The target is a DUF433 domain-containing protein from the Terrabacteria group.

Target sequence: MAISPTMDALIEQNSKLRGGRPLIAGTGTTVRTIVGLYKLGLVPEEIAVQLPHLSLAQIYAGLTYYHLHVDAVEADILADAEAQLMAQASQTNDAR

Starting antibody Fv, numbered sequentially along VH and along VL: VH: QVQLQESGPGLVKPSQTLSLTCSFSGFSISDEDVTVGWIRQPSGKGLEWLAYISGQDLTSYNPSLKSRLTISKDTSKNQVSLKITSVTAADTAVYFCARGDFWYFVYWGQGTLVTVSS VL: DIQMTQSTSSLSASVGDRVTITCRASQRINKELAWYQQKPGKAVKLLIYYSHLLLSGVPSRFSGSGSGTDYTLTISSLQQEDFATYFCQQYYGRVYTFGQGTKLEIK

Structure prediction before any mutation:
């Protein structure tokens, strides 16, 4: 008998994948991307059209993970912009 | 280095179409999870969000203005454009473009003043 | 639309003061609120996201708090460079809205 995945099994973190960002297990899709699309105004069914490799269960799991780990996911949403801001500041100082 | 710069006509007559261009560097709109949006500020007033566009052509518009707004992109030129039809004096404002990581507006242009005057 | 109200349009303070700027939402917004700093001739800066998280590179004298409908930005010891206009923005709804701004002026 196949064991159905639990909610915990739908999300994975692996330091060698996407920098350890929470992912939909078995995919390269980050929780951050699902949350971003949702907050840009897409409902889960519309997110599924944009990310056709994901089931609705996987999309809802990503949104559920967000609400359980809000501070971490919010920080992850800004992480690339923060890294680029810090790199620009360092580069400007070095150019002096 | 991420930079954005607005360009626009400065002065527009009522009933005409206002066209604005955001030219940016240091990123591509096709980069993962990037949006470019437009925000305006009438003199002495608060900020008003107008629209955004993503590299996947997801667009959203302020519903109060949606019938008059069109946002578009030219990925190869690193440009995003906004058109506002049928302008009135109420459209006089400083117009900003900004890069978001989704809804957060982290990088802003300096703004360009557009005056609608008869 | 979710309306954001900053009831104080202008606030006078001196260097070294503790300053609190408030922002009220017309409905609960689940802490989905950002604070921005605007200075003439300068690009607008994001300071605080998710009501209380500080963007990297923003001085630690800035902090944010709040829940439900009521949110605050606090500057613990005001510096000369902090005189600016501060805006809150909600992103809970599908239409992003900003408060009208609070201008922090030198006393």
């Amino acid at each position: 008998m196949a064991i159905s995945p639990t909610m915990d099994a739908l999300i994975e973190q692996n330091s060698k994948l996407r920098g350890g960002r929470p992912l939909i297990a078995g995919t390269g899709t980050t929780v951050r991307t699902i949350v971003g699309l949702y907050k840009l105004g897409l409902v889960p069914e519309e997110i599924a059209v944009q990310l056709p490799h994901l089931s609705l269960a996987q999309i809802y799991a990503g949104l559920t993970y967000y609400h359980l780990h809000v501070d971490a996911v919010e920080a992850d949403i800004l992480a690339d912009a923060e890294a680029q801001l810090m790199a620009q500041a360092s580069q400007t100082n070095d150019a002096r | 280095q991420v930079q954005l710069q607005e360009s626009g006509p400065g002065l527009v007559k009522p009933s005409q179409t206002l066209s604005l261009t955001c030219s940016f560097s240091g990123f591509s709109i096709s980069d993962e999870d990037v949006t470019v949006g437009w925000i305006r500020q009438p003199s002495g007033k608060g900020l008003e969000w107008l629209a955004y566009i993503s590299g996947q052509d997801l667009t959203s518009y302020n519903p109060s203005l949606k019938s008059r707004l069109t946002i578009s992109k030219d990925t190869s030129k690193n440009q995003v454009s906004l058109k506002i039809t049928s302008v009135t004096a109420a459209d006089t404002a400083v117009y900003f473009c900004a890069r978001g990581d989704f809804w957060y507006f982290v990088y802003w242009g300096q703004g360009t003043l557009v005056t609608v005057s008869s | 639309d979710i309306q954001m109200t900053q009831s104080t349009s202008s606030l006078s303070a001196s260097v070294g003061d503790r300053v609190t700027i408030t922002c009220r939402a017309s409905q609960r917004i689940n802490k989905e609120l950002a604070w921005y700093q605007q200075k003439p001739g300068k690009a607008v800066k994001l300071l605080i996201y998710y009501s209380h998280l500080l963007l990297s590179g923003v001085p630690s004298r800035f902090s944010g708090s709040g829940s439900g409908t009521d949110y605050t930005l606090t500057i613990s010891s005001l510096q000369q460079e902090d005189f600016a206009t501060y805006f809150c923005q909600q992103y809970y709804g599908r239409v992003y809205t900003f408060g009208q701004g609070t201008k922090l002026e030198i006393k």

All structures and outcomes here are computed, so every statement about binding is a prediction from a modeled interface, not a measurement.

## Variant 1

What happens when VL takes Tyr49Ile in the framework, plus Tyr50His and Ser56Arg in CDR-L2?

Predicted binding is weaker, so the starting design stays. The original tyrosines cover target Val70, Glu74, Ala75 and Leu78, while VL Ser56 makes a backbone hydrogen bond to target Glu82. The variant cannot be placed reliably, leaving its contacts and each substitution's share unknown.

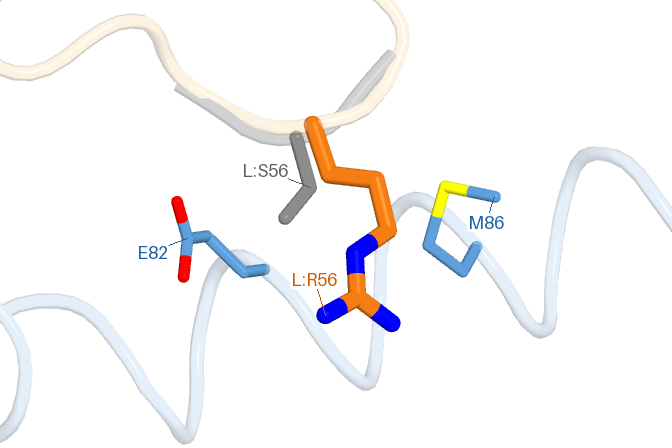
VL Ser56Arg, overlaid on the earlier pose near target Glu82 and Met86, with the old side chain gray, the new one orange and target residues blue. Dashes in these pictures mark polar contacts in a single prediction; only those that persist from model to model count as bonds in the text.

## Variant 2

How does the design respond to VH Tyr104Ser in CDR-H3, VL Tyr49Arg in the framework and VL Leu54His in CDR-L2?

Predicted affinity decreases sharply, and the start is retained. VH Tyr104 originally hydrogen-bonds to target Glu74, both tyrosines rest on target Leu78, and VL Leu54 only grazes target Glu82. No dependable pose emerges, but removing both rings plausibly uncovers a hydrophobic patch.

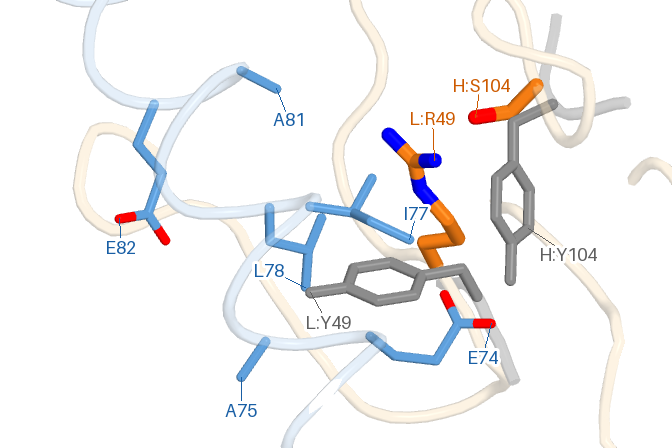
VL Tyr49Arg and VH Tyr104Ser, with target Glu74, Ala75, Ile77 and Leu78.

## Variant 3

What follows from pairing VH Gln56Ile in CDR-H2 with VL Tyr91Lys in CDR-L3?

Predicted binding is much stronger, making this the best design so far. VH Ile56 lies against target Gln50, where glutamine had no lasting contact. VL position 91 trades a hydrogen bond to target Glu74 for packing against target Lys39.

Other VH residues gain contacts with target Leu40, Ile77 and Leu78, although CDR-H1 loses hydrogen bonds. Better nonpolar packing may explain the gain, but neither substitution is tested alone.

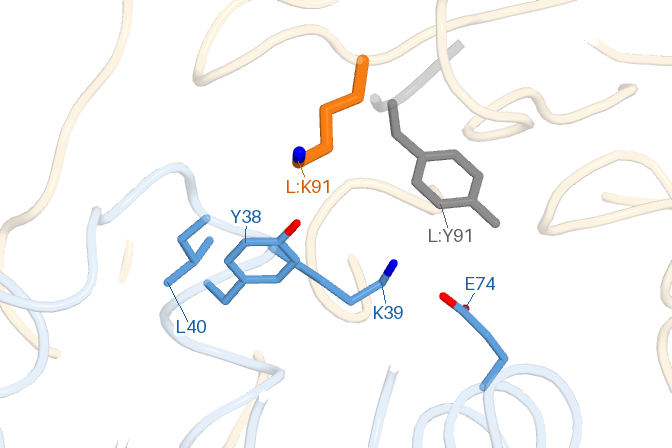
VL Tyr91Lys, with target Tyr38, Lys39, Leu40 and Glu74.

## Variant 4

What do VH Phe102Tyr, Trp103Pro and Phe105Leu do together in CDR-H3?

Predicted affinity is about the same, and none is kept. VH Tyr102 holds target Lys39 and Leu40 but loses the phenylalanine's contacts with target Gly36 and Ile77. Before and after, VH position 103 only brushes the target and 105 has no stable contact, which may explain their tolerance.

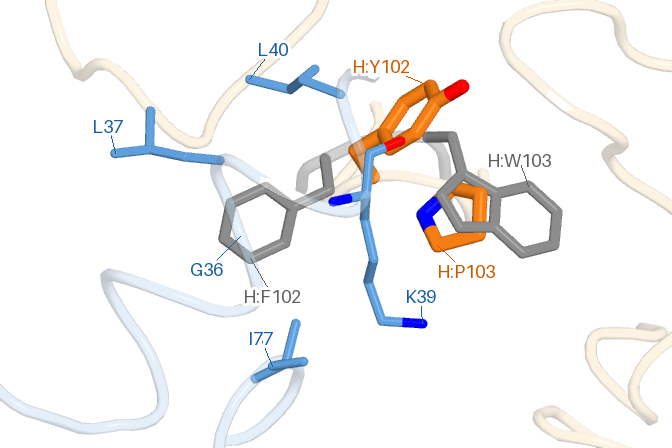
VH Phe102Tyr and Trp103Pro, with target Gly36, Lys39, Leu40 and Ile77.

## Variant 5

How do VH Leu58Thr in CDR-H2 and VL Tyr50Asp in CDR-L2 fare?

The pair makes predicted binding much weaker and is dropped. The leucine had covered target Leu40 and Leu42, and the tyrosine target Val70 and Glu74. The new pose is uncertain, but threonine offers less nonpolar surface, and aspartate could repel that glutamate.

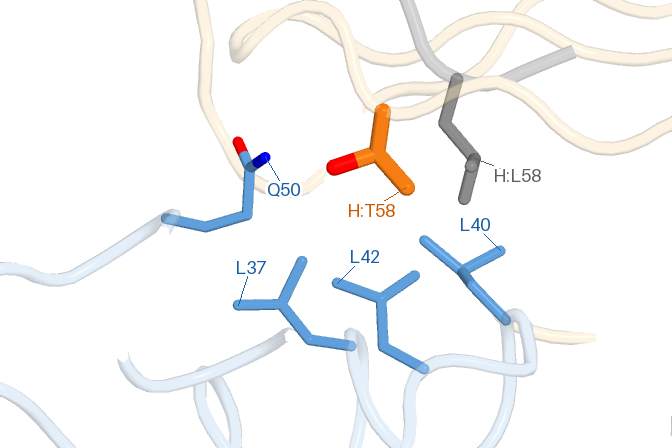
VH Leu58Thr, with target Leu37, Leu40, Leu42 and Gln50.

## Variant 6

What is the effect of VH Glu32Leu in CDR-H1?

Predicted affinity increases, and the substitution is carried forward. Glutamate's salt bridge to target Arg18 and hydrogen bond to target Thr33 give way to leucine packing against that threonine. VH Ile56 also reaches target Leu42. The polar bonds may not have repaid the cost of stripping water from a charged group.

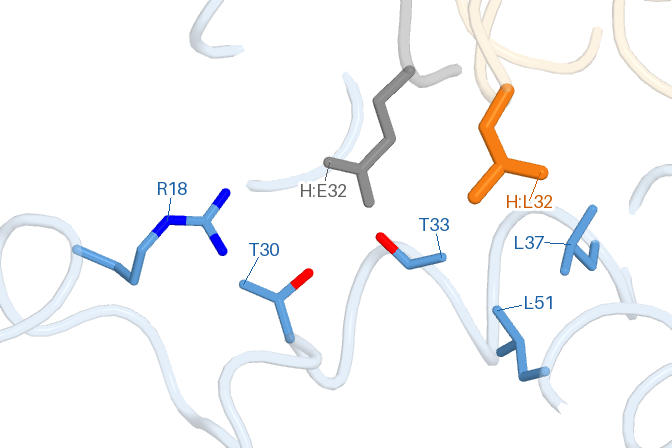
VH Glu32Leu, with target Arg18, Thr33, Leu37 and Leu51.

## Variant 7

What does the charge reversal VL Lys91Glu do in CDR-L3?

It leaves predicted binding essentially unchanged, so lysine stays. Lysine touches target Lys39 and hydrogen-bonds to its backbone, whereas glutamate finds no steady partner. New packing by VH Trp103 and Tyr104 against target Ile77 may compensate.

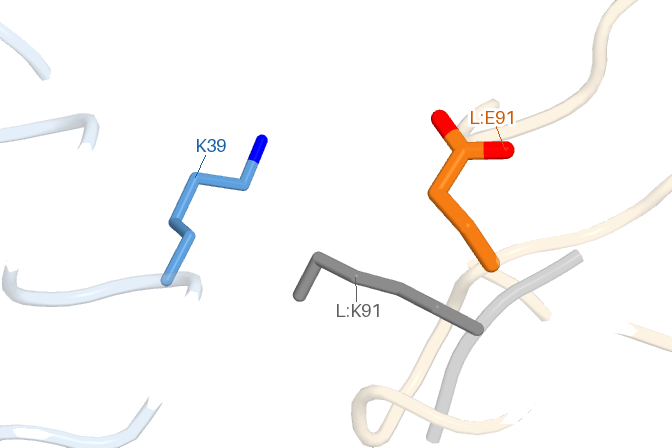
VL Lys91Glu beside target Lys39.

## Variant 8

How does VH Ile56Met in CDR-H2 combine with VL Arg94Pro in CDR-L3?

Predicted affinity decreases relative to the best design so far, which stands. Methionine retains isoleucine's contacts with target Leu37 and Gln50 but misses target Leu42. Proline loses arginine's hydrogen bond to the backbone of target Gly41 and only skims that loop. Either loss could contribute.

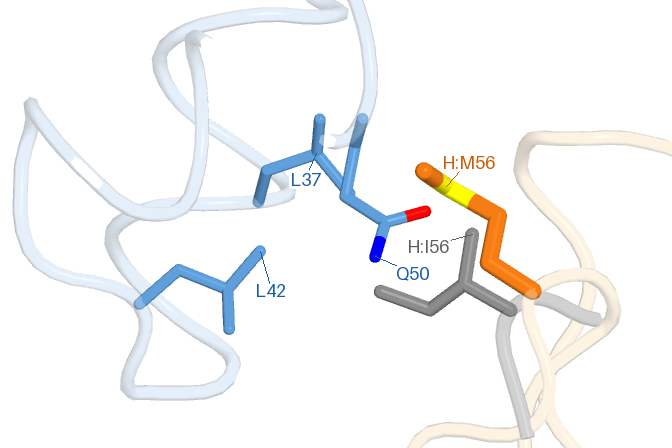
VH Ile56Met, with target Leu37, Leu42 and Gln50.

## Variant 9

What comes of VH Asp101Glu, Trp103Thr and Tyr107Trp, all in CDR-H3?

Predicted binding is stronger, and all three join the best design so far. Where aspartate hardly reached the target, the longer VH Glu101 forms a salt bridge with target Arg32 and meets target Leu78 and Ala81. VH Thr103 preserves contact with target Lys39.

VH Trp107 still covers target Ala81 and Leu85, giving up hydrogen bonds to their backbones for one to target Gln88 and contact with target Gln84. Longer reach may help, although the substitutions cannot be credited separately.

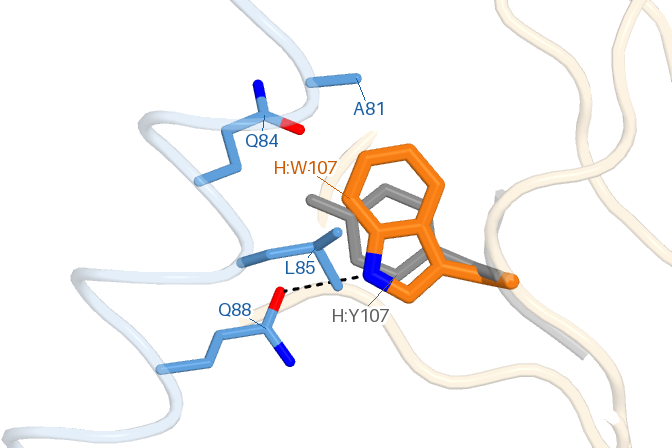
VH Tyr107Trp, with target Ala81, Gln84, Leu85 and Gln88.

## Variant 10

What if CDR-H3 takes VH Thr103Val and Trp107Tyr while CDR-L3 takes VL Lys91His?

Predicted affinity holds roughly level, and nothing is adopted. Valine adds target Leu40 to the existing contact with target Lys39. Tyrosine stays on target Ala81 and Leu85, hydrogen-bonding to target Gln84 and the Ala81 backbone instead of Gln88. Histidine loses lysine's bond to the target backbone. These gains and losses may cancel.

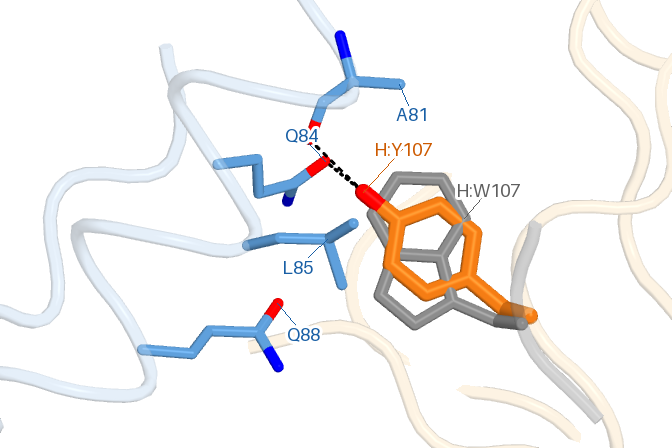
VH Trp107Tyr, with target Ala81, Gln84, Leu85 and Gln88.

## Variant 11

Where do VH Ser54Ile in CDR-H2 and VL Tyr50Leu and Leu53Tyr in CDR-L2 lead?

They lead to weaker predicted binding and are set aside. VH Ile54 settles against target Leu40, which serine only grazed. VL Tyr53 gains a hydrogen bond to target Asp71 but leaves target Glu74, and VL Leu50 loses target Val70. VH Ile56 and Leu58 also lose contacts with target leucines, so rearranged CDR-H2 packing is one possible cause.

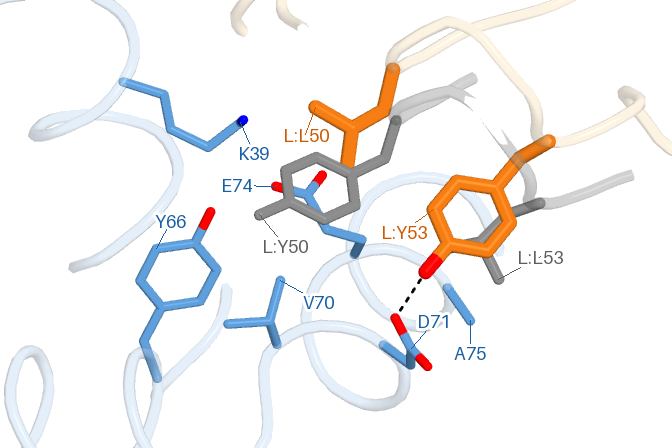
VL Tyr50Leu and Leu53Tyr, with target Val70, Asp71 and Glu74.

## Variant 12

What does VL Tyr50Ala in CDR-L2 do by itself?

Predicted binding hardly moves, and tyrosine is retained. Alanine loses target Val70 but still touches target Glu74. The ring therefore seems dispensable, suggesting that earlier setbacks involving this position reflect the particular replacement or its companion substitutions.

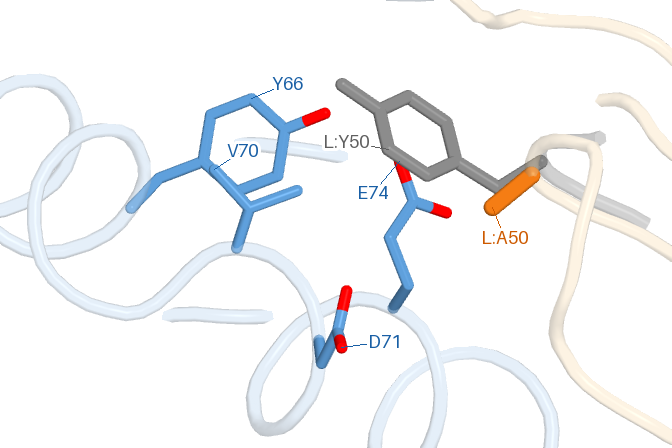
VL Tyr50Ala, with target Tyr66, Val70, Asp71 and Glu74.

## Variant 13

How does VL Arg94Asn in CDR-L3 compare with the best design so far?

The two have similar predicted affinity, so arginine remains. It bonds to the backbone of target Gly41 and forms a salt bridge with target Glu46, while asparagine merely brushes target Leu40. The contacts do not explain why this loss is tolerated.

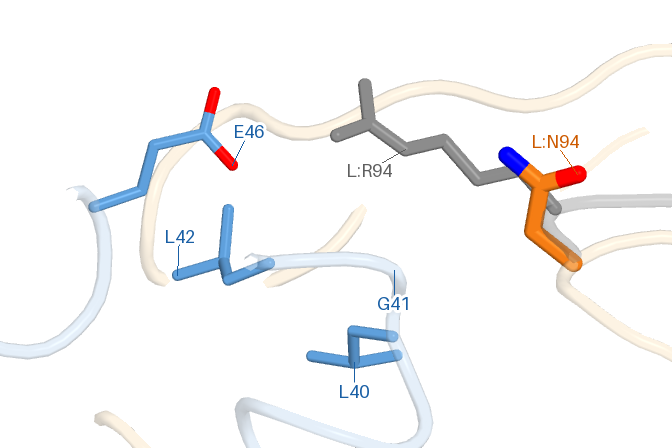
VL Arg94Asn, with target Leu40, Gly41, Leu42 and Glu46.

## Variant 14

What results from VH Phe102Gln in CDR-H3?

Predicted affinity decreases, and phenylalanine stays. Its ring lies across target Thr33, Gly36, Leu37 and Leu40, whereas glutamine contacts target Gly36 and Lys39. The salt bridges from VH Asp33 and Glu101 to target Arg32 also disappear. A flexible amide probably suits this largely nonpolar helix face less well than an aromatic ring.

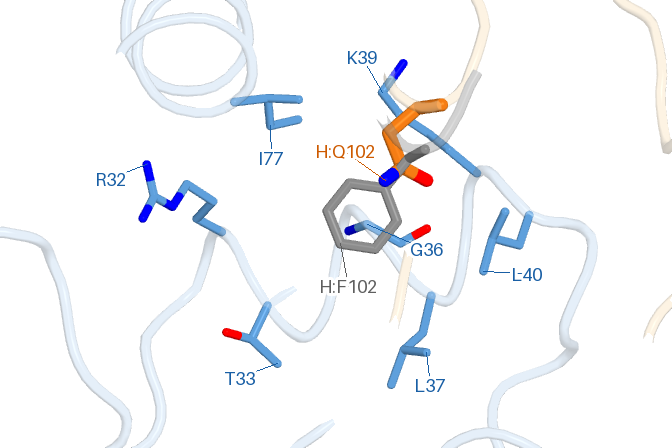
VH Phe102Gln, with target Arg32, Thr33, Gly36, Leu37, Lys39 and Leu40.

## Variant 15

What happens with VL Ser56Lys in CDR-L2?

There is no clear change in predicted binding, and serine is kept. Both residues touch target Glu82 and hydrogen-bond to it through their own backbone, which may explain why the side chain matters little. Lysine forms no salt bridge in the model.

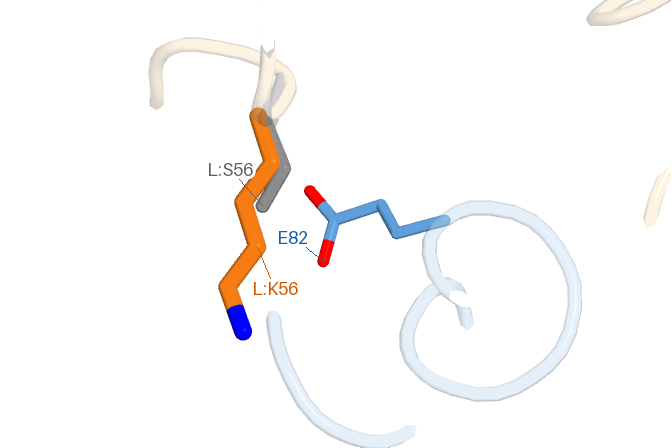
VL Ser56Lys beside target Glu82.

## Variant 16

How do VH Leu32His in CDR-H1 and VL Tyr50Leu in CDR-L2 perform together?

Predicted binding is weaker, so neither is carried forward. Histidine loses leucine's light touches on target Thr33, Leu37 and Leu51, and VH Glu101 loses its salt bridge. VL Leu50 keeps target Val70 and Glu74 and adds target Asp71. This points toward the histidine, but VL Tyr50Leu also appears in variant 11 and could contribute.

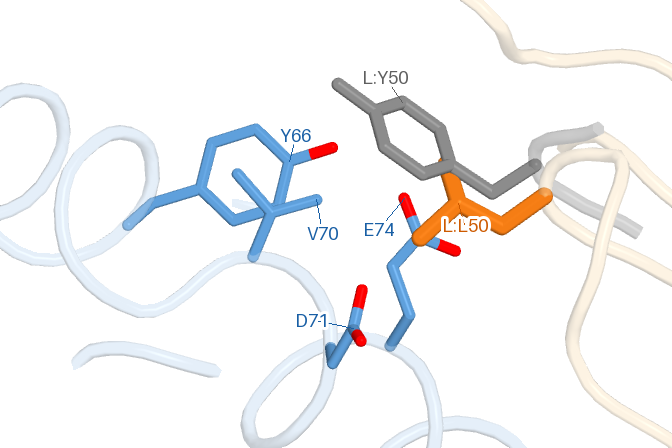
VL Tyr50Leu, with target Tyr66, Val70, Asp71 and Glu74.

## Variant 17

What is the outcome of VH Phe102Trp in CDR-H3 with VL Leu55Tyr in CDR-L2?

Predicted affinity decreases, and both are discarded. Tryptophan keeps phenylalanine's contacts and adds target Ile77. Tyrosine stays on target Glu82, bonds to its backbone and extends to target Leu78 and Leu85. However, the hydrogen bonds from VH Trp107 to target Gln88 and from VL Ser56 to target Glu82 vanish, so the extra bulk may displace neighbors.

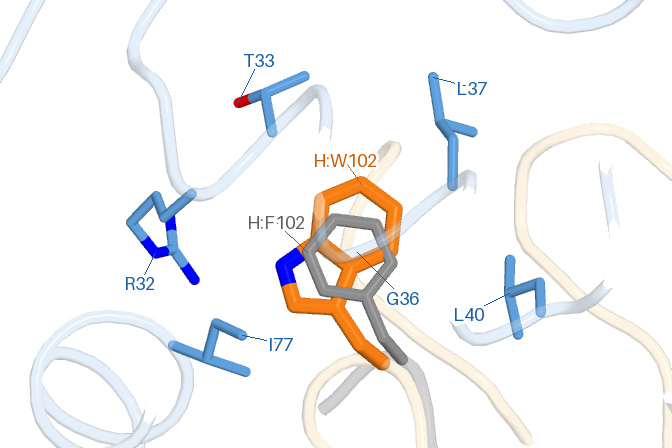
VH Phe102Trp, with target Thr33, Gly36, Leu37, Leu40 and Ile77.

## The overall best design

Variant 9 is the overall best, with much stronger predicted binding than the start and a confidently modeled interface. It carries VH Glu32Leu, Gln56Ile, Asp101Glu, Trp103Thr and Tyr107Trp, plus VL Tyr91Lys.

Final sequence: VH: QVQLQESGPGLVKPSQTLSLTCSFSGFSISDLDVTVGWIRQPSGKGLEWLAYISGIDLTSYNPSLKSRLTISKDTSKNQVSLKITSVTAADTAVYFCARGEFTYFVWWGQGTLVTVSS VL: DIQMTQSTSSLSASVGDRVTITCRASQRINKELAWYQQKPGKAVKLLIYYSHLLLSGVPSRFSGSGSGTDYTLTISSLQQEDFATYFCQQKYGRVYTFGQGTKLEIK

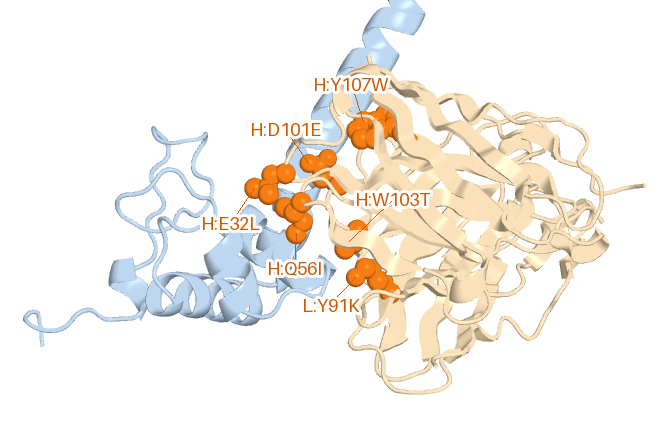
The final complex, with the target pale blue, the binder pale orange and side chains that differ from the start as orange spheres.

## What this target wants from a binder

Around target Thr33, Leu37, Leu40 and Leu42, the predictions favor nonpolar side chains: VH Leu32, Ile56, Leu58 and Phe102. Single substitutions support VH Leu32 and Phe102, while evidence for the others comes from combinations.

Along the target helix from Glu74 to Gln88, the favored designs have aromatic residues at VL 49, VH 104 and VH 107, with an acid at VH 101 long enough to reach target Arg32. These preferences also rest on combined substitutions. VL 56, 91 and 94 and VH 103 each tolerate quite different residues, and VL 50 accepts alanine.

The predictions argue against glutamine at VH 102, replacing VL Tyr49 and VH Tyr104 together, and pairing threonine at VH 58 with aspartate at VL 50, near target Glu74. They also disfavor enlarging VH 102 and VL 55 together, where added packing comes with the loss of neighboring hydrogen bonds.